A lone histidine sits among the leucines, valines and methionines of a mostly helical site on GrpE, a molecular chaperone from Actinomycetes. The binder considered here is a 71-residue helical miniprotein. None of these designs was made or assayed, so all structures and binding outcomes are computed.

Target sequence: MSSSADAVGLDWSAFHPRPVGKPVELQSPASELGAALQRCRRDLTAERAASAEAAASARAEAAEQAALVFRLSAVLQEHDQAMVDAGLKRTSRTLRVVCDQMLSALDRAGLTVVDPVGQPFRDVAAAVEVVGWRHGPDFHDEVVAETVEPIIRHGAEVVRLGRVVMGEPAQGHSSDEEGA

Starting binder: SFIKAIIEVLLGFLDASEEQKEALRKIYDEDDPKEARKDLIKLIKEMLKSGDFSEGEKLLLRIFLSVLESA

Each candidate mutates the baseline, the best binder so far, and is compared with it.

## Candidate 1: Phe2Trp

Phe2, in the binder's first helix, packs against target Leu68, Val69, Leu72 and Met102, and its backbone hydrogen-bonds to Gln65. Is the Phe2Trp variant predicted to outperform the baseline at binding?

Prediction: No, it underperforms badly. No reliable pose emerges. The larger indole may not fit the space that holds a phenyl ring.

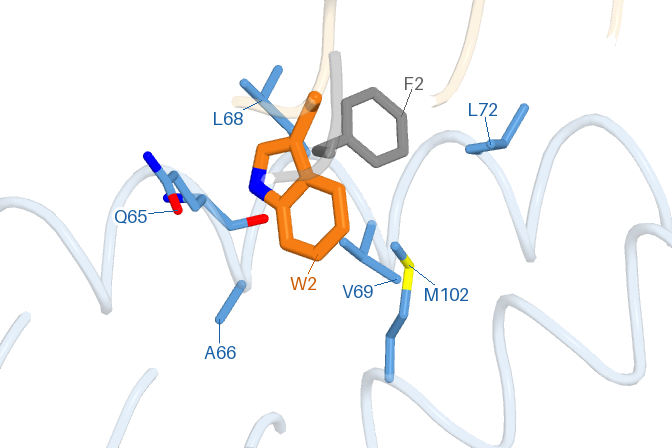
Phe2Trp near target Gln65, Leu68, Val69, Leu72 and Met102, with the old side chain gray, the new one orange and target residues blue. Throughout, dashed lines are the polar contacts of just the one model drawn; the description keeps to bonds found in a majority of the models.

## Candidate 2: Phe13His and Phe64Tyr

Binder Phe13, in helix 1, touches target Leu88, while Phe64, in helix 4, touches Leu72 and Leu95. Say we introduce Phe13His and Phe64Tyr. Should we expect a gain, a loss or no real change in binding?

Prediction: A loss. His13 meets target Thr91 instead, Tyr64 keeps the same partners, and binder Val67 loses target Leu68. Added polarity beside leucines may be costly, though neither mutation is isolated.

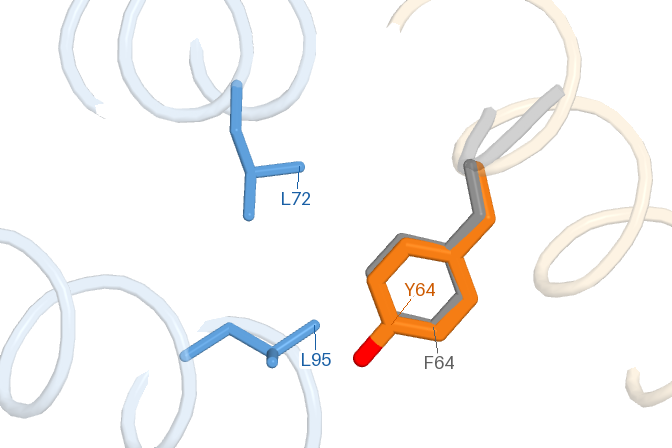
Phe64Tyr with target Leu72 and Leu95.

## Candidate 3: Leu60Arg and Val67Ala

In binder helix 4, Leu60 grazes target Met83 and Leu95, and Val67 nestles against Leu68, Arg71, Leu72 and Val75. Determine whether the Leu60Arg, Val67Ala variant retains, exceeds or falls short of the baseline's predicted binding.

Prediction: It falls far short. The binder has no convincing placement. Either a charge beside nonpolar residues or the shortened side chain at 67 could be responsible.

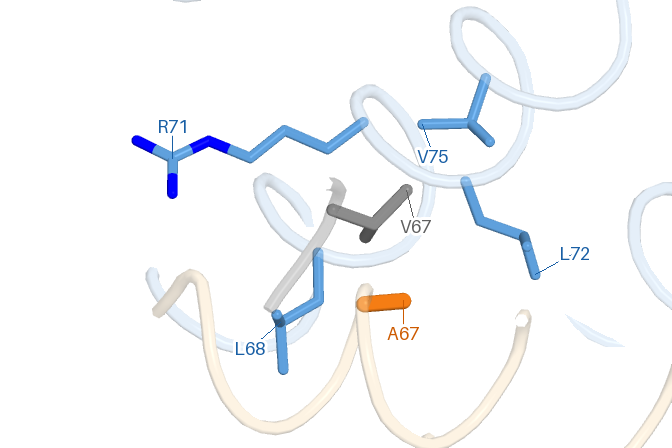
Val67Ala with target Leu68, Arg71, Leu72 and Val75.

## Candidate 4: Leu60Arg

Binder Leu60 has only light contact with target Met83 and Leu95. What consequence does Leu60Arg alone have for modelled binding?

Prediction: Binding becomes much weaker. The pose is again uncertain, probably because arginine brings a charge into greasy surroundings. This mutation suffices to explain the previous result, leaving the effect of Val67Ala unknown.

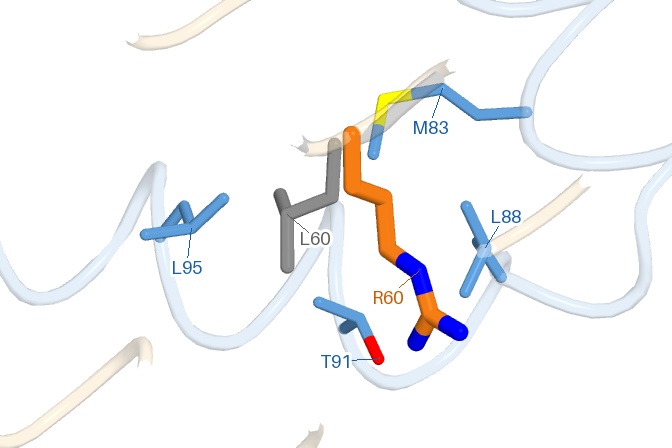
Leu60Arg, laid onto the earlier design's pose, with target Met83, Leu88, Thr91 and Leu95.

## Candidate 5: Ile63Trp

Ile63, in binder helix 4, rests on target Val75, His79 and Met83. Is Ile63Trp expected to strengthen or weaken the complex?

Prediction: It weakens it greatly. No dependable arrangement is found. Tryptophan is likely too bulky where the helices already meet closely.

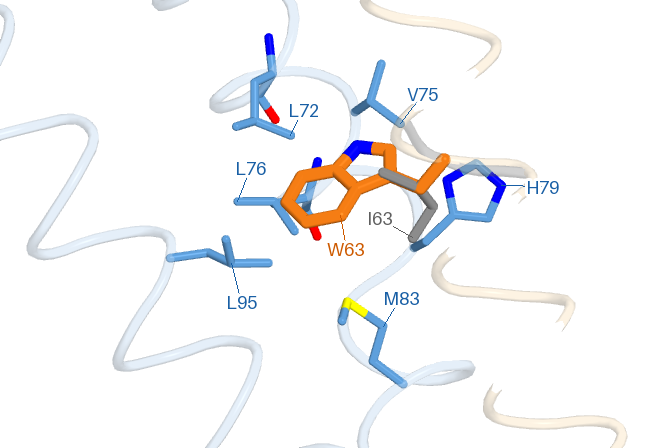
Ile63Trp, laid onto the earlier design's pose, with target Leu72, Val75, His79, Met83 and Leu95.

## Candidate 6: Phe2Tyr

The ring of binder Phe2 lies against target Leu68, Val69, Leu72 and Met102. Does Phe2Tyr outperform the baseline in computed binding?

Prediction: No, it underperforms by a wide margin. The model cannot place it with confidence. Tyrosine adds only a hydroxyl, which suggests little room or no polar partner at the ring's tip.

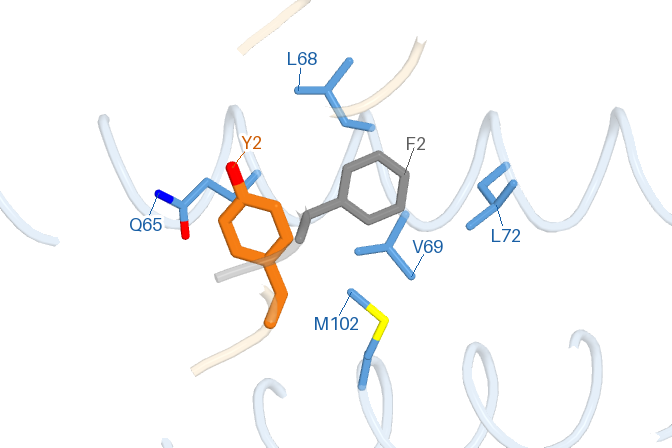
Phe2Tyr with target Gln65, Leu68, Val69, Leu72 and Met102.

## Candidate 7: Pro33Phe

Pro33, in binder helix 3, has no consistent contact with the target. Suppose we make Pro33Phe. Is the expected result a gain, a loss or no real change in binding?

Prediction: A large gain. Phe33 packs against target Glu61, Glu64, Gln65 and Leu68. Its ring probably extends the interface by covering the leucine and the nonpolar stems of the polar side chains. This candidate becomes the baseline.

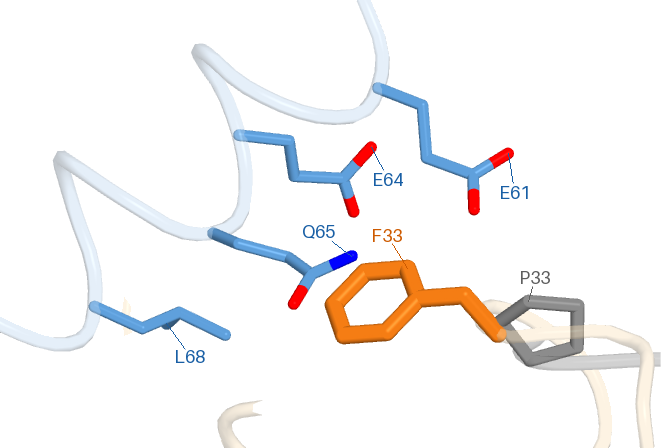
Pro33Phe with target Glu61, Glu64, Gln65 and Leu68.

## Candidate 8: Phe2His

Binder Phe2 still occupies the patch formed by target Leu68, Val69, Leu72 and Met102. Determine whether Phe2His retains, exceeds or falls short of the baseline's predicted binding.

Prediction: It falls far short. No trustworthy pose results. Histidine is aromatic but smaller and polar, apparently a poor match for this hydrophobic patch.

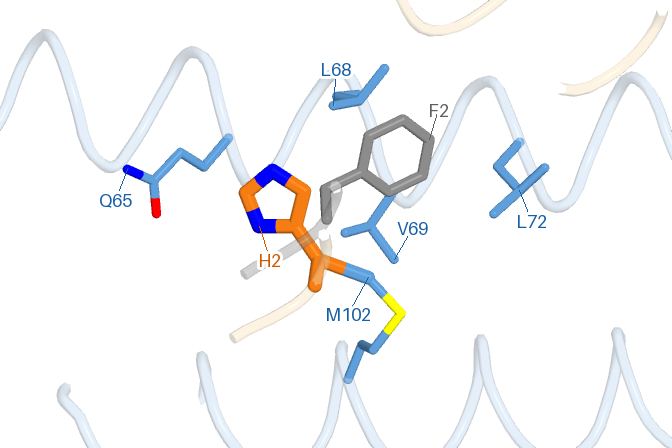
Phe2His with target Gln65, Leu68, Val69, Leu72 and Met102.

## Candidate 9: Phe2Met

Besides packing on that patch, binder Phe2 makes a backbone hydrogen bond to target Gln65. What does Phe2Met do to modelled binding?

Prediction: Binding becomes weaker. Met2 reaches target Leu68, Val69, Leu72 and Met102, but the hydrogen bond disappears. A flexible nonpolar chain seems only a partial substitute for the rigid ring.

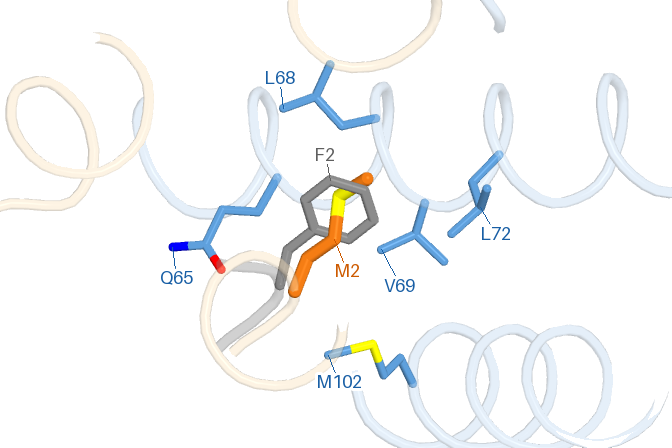
Phe2Met with target Gln65, Leu68, Val69, Leu72 and Met102.

## Candidate 10: Phe2Ala

Binder Phe2 engages target Gln65 through its backbone and the hydrophobic patch through its side chain. Should Phe2Ala be expected to strengthen or weaken the complex?

Prediction: It weakens it greatly. Ala2 keeps the hydrogen bond but packs only against target Leu68, and the salt bridge from binder Arg37 to target Glu64 vanishes. The backbone bond apparently cannot compensate for an unfilled patch.

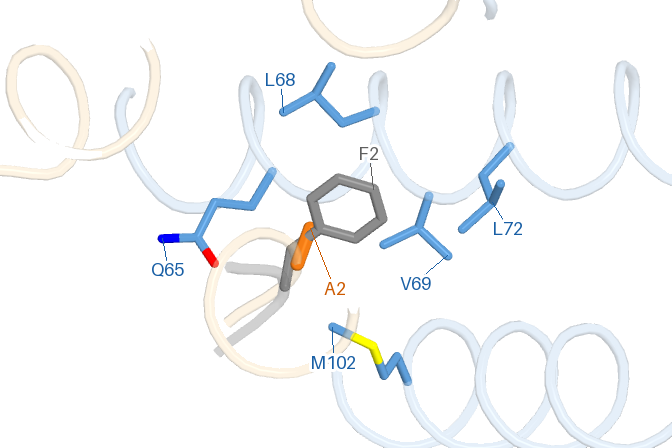
Phe2Ala with target Gln65, Leu68, Val69, Leu72 and Met102.

## Candidate 11: Phe13Met and Phe64Asn

Binder Phe13 contacts target Leu88, and Phe64 contacts Leu72 and Leu95. Is a variant with Phe13Met and Phe64Asn predicted to outperform the baseline?

Prediction: No, it underperforms severely. It finds no credible pose. A small polar asparagine facing leucines is a plausible cause, but its effect cannot be separated from that of Met13.

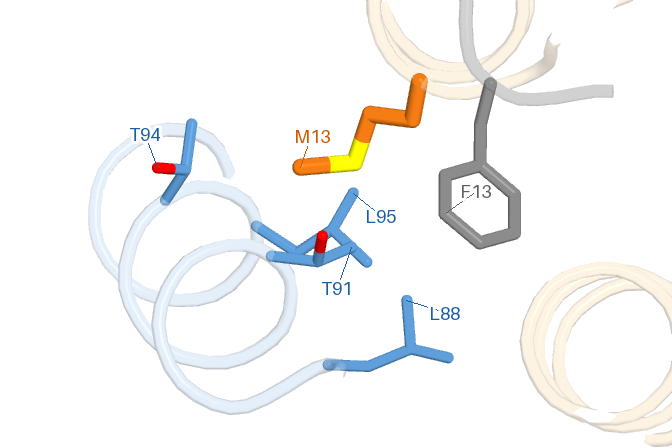
Phe13Met with target Leu88, Thr91, Thr94 and Leu95.

## Candidate 12: Phe2Leu and Leu60Phe

Binder Phe2 covers target Leu68, Val69, Leu72 and Met102, while Leu60 now leans on Thr91. Say we combine Phe2Leu and Leu60Phe. Gain, loss or no real change in predicted binding?

Prediction: A large loss. Leu2 keeps the hydrogen bond to target Gln65 but misses Leu72, while Phe60 touches Met83, Leu88, Thr91 and Leu95. Underfilling at 2 or crowding at 60 could each outweigh the added contacts.

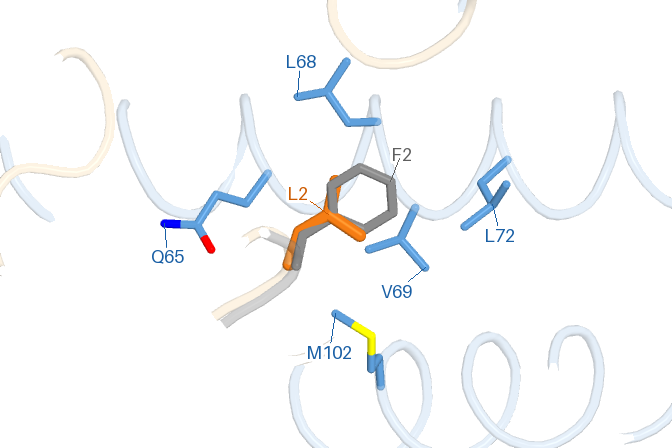
Phe2Leu with target Gln65, Leu68, Val69, Leu72 and Met102.

## Candidate 13: Ile6Leu and Phe13Ser

In binder helix 1, Ile6 has no lasting target contact and Phe13 packs against target Leu88. Determine whether Ile6Leu with Phe13Ser retains, exceeds or falls short of the baseline's computed binding.

Prediction: It exceeds it. Leu6 brushes target Leu72, Ser13 brushes Thr91, and binder Phe64 loses its contact with target Leu72. These contacts do not explain the improvement, and neither mutation can be credited alone. Both pass into the new baseline.

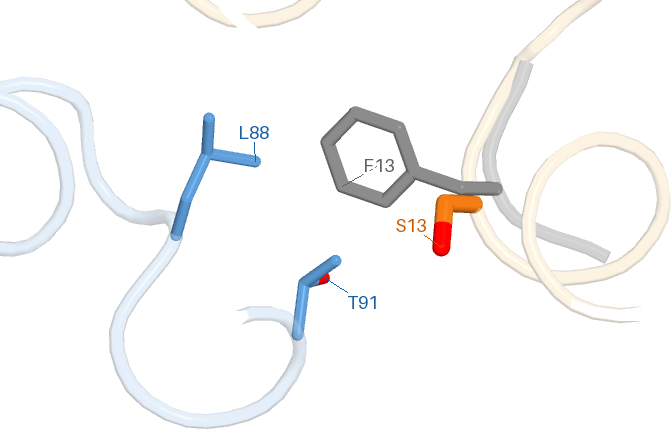
Phe13Ser with target Leu88 and Thr91.

## Candidate 14: Leu59Pro

Leu59, in binder helix 4, packs against target Ala82 and Met83. What is the expected consequence of Leu59Pro for binding?

Prediction: Binding becomes much weaker. Pro59 only grazes target Ala86. Proline lacks leucine's reach and, having no backbone amide hydrogen, may also distort the helix.

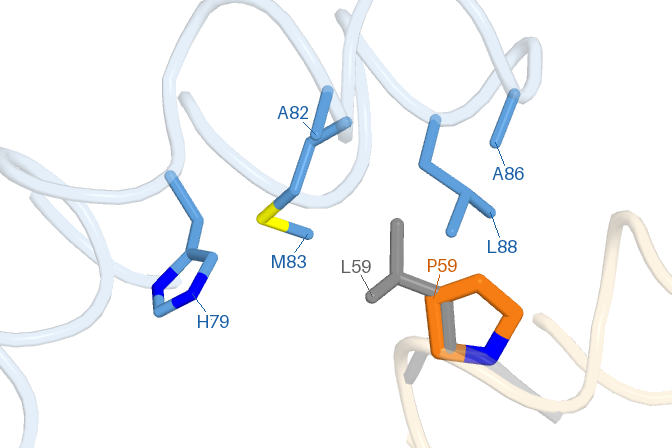
Leu59Pro with target His79, Ala82, Met83, Ala86 and Leu88.

## Candidate 15: Phe2Gln and Arg37Leu

Binder Phe2 contacts target Gln65 and the hydrophobic patch. Arg37, in binder helix 3, forms a salt bridge with target Glu64 and leans on Leu68. Are Phe2Gln and Arg37Leu together predicted to strengthen or weaken the complex?

Prediction: They weaken it greatly. Gln2 touches only target Gln65 and Met102, without the backbone hydrogen bond. Leu37 makes no stable contact, and binder Phe33 loses target Glu64. Lost hydrophobic packing and the lost charge pair may both contribute.

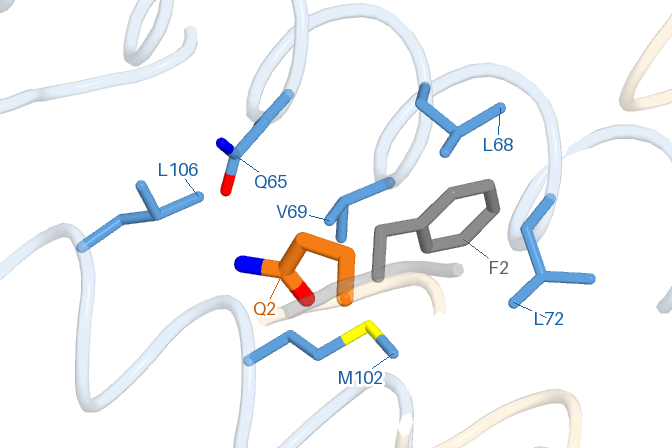
Phe2Gln with target Gln65, Leu68, Val69, Leu72, Met102 and Leu106.

## Candidate 16: Leu59Ile and Leu60Phe

Binder Leu59 sits on target Ala82 and Met83, and Leu60 on Thr91. Does a variant with Leu59Ile and Leu60Phe outperform the baseline in modelled binding?

Prediction: No, it underperforms badly. Ile59 merely skims target Ala86, Phe60 stays on Thr91, and binder Phe64 regains target Leu72. Isoleucine branches nearer the backbone and may lack the needed reach. However, Leu60Phe appears in both this loss and an earlier one, so it remains suspect.

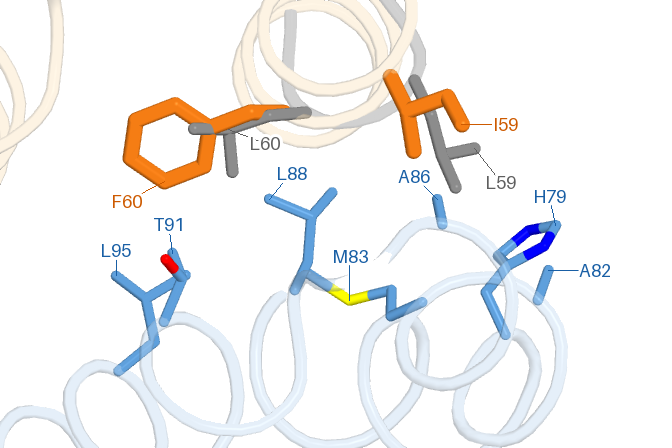
Leu60Phe and Leu59Ile with target His79, Ala82, Met83, Ala86, Leu88, Thr91 and Leu95.

## Candidate 17: Leu6Asn and Ser70Asn

Binder Leu6 lightly touches target Leu72, and Ser70, in the binder's terminal loop, rests against target Arg71. Suppose we introduce Leu6Asn and Ser70Asn. Do we expect a gain, a loss or no real change in binding?

Prediction: A loss. Asn6 still brushes target Leu72, while Asn70 leaves Arg71 and faintly contacts Glu149. Either the polar group beside a leucine or the lost arginine contact might account for it.

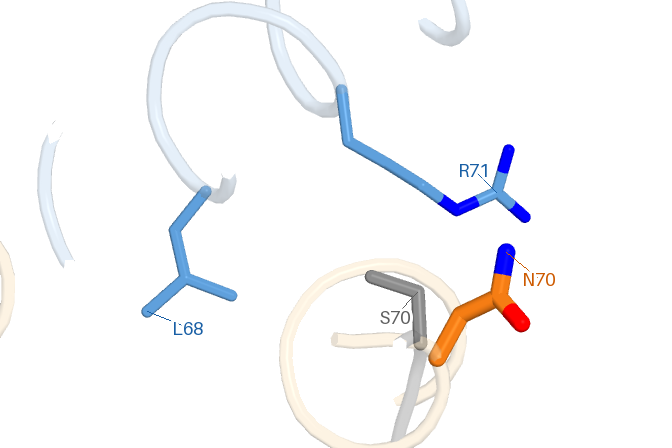
Ser70Asn with target Leu68 and Arg71.

## Candidate 18: Ser1Asp

Ser1, at the binder's N-terminus, makes glancing contact with target Gln65 and Met102. Determine whether Ser1Asp retains, exceeds or falls short of the baseline's predicted binding.

Prediction: It retains it. Asp1 makes the same faint contacts, and its charge probably stays exposed to solvent. The baseline is unchanged.

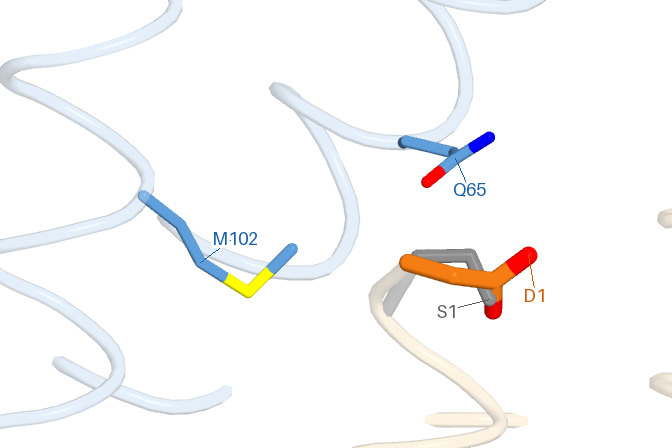
Ser1Asp with target Gln65 and Met102.

## What this target wants

The best design is candidate 13, which carries Pro33Phe, Ile6Leu and Phe13Ser. It has a confidently modelled interface and is predicted to bind far better than the starting design.

Final binder: SFIKALIEVLLGSLDASEEQKEALRKIYDEDDFKEARKDLIKLIKEMLKSGDFSEGEKLLLRIFLSVLESA

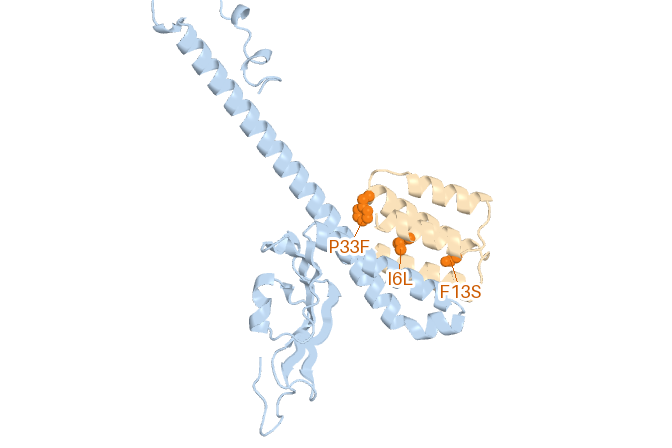
The final complex, with the target pale blue, the binder pale orange and side chains that differ from the start as orange spheres.

The predictions favor closely fitted hydrophobic side chains along the target's helices. Binder position 2 prefers phenylalanine, covering target Leu68, Val69, Leu72 and Met102 with its backbone bonded to Gln65. Larger, smaller and more polar replacements all fare worse, with methionine the least costly. Phenylalanine at 33 gives the clearest gain, against target Glu61, Glu64, Gln65 and Leu68. Nearby, binder Lys34 and Arg37 pair with target Glu64, although their individual value is untested.

Binder helix 4 supplies a nonpolar face: Leu59 on target Ala82 and Met83, Leu60 on Thr91, Ile63 on Val75, His79 and Met83, Phe64 on Leu95, and Val67 on Leu68, Arg71, Leu72 and Val75. Binder Val9 also meets target Leu95, and Ser70 meets Arg71. Leucine at 6 and serine at 13 are favored as a pair, while position 1 tolerates aspartate.

The predictions argue against arginine at 60, tryptophan at 63 and proline at 59. With less certainty, since these come from paired mutations, they also discourage phenylalanine at 60, isoleucine at 59 and polar groups at 64.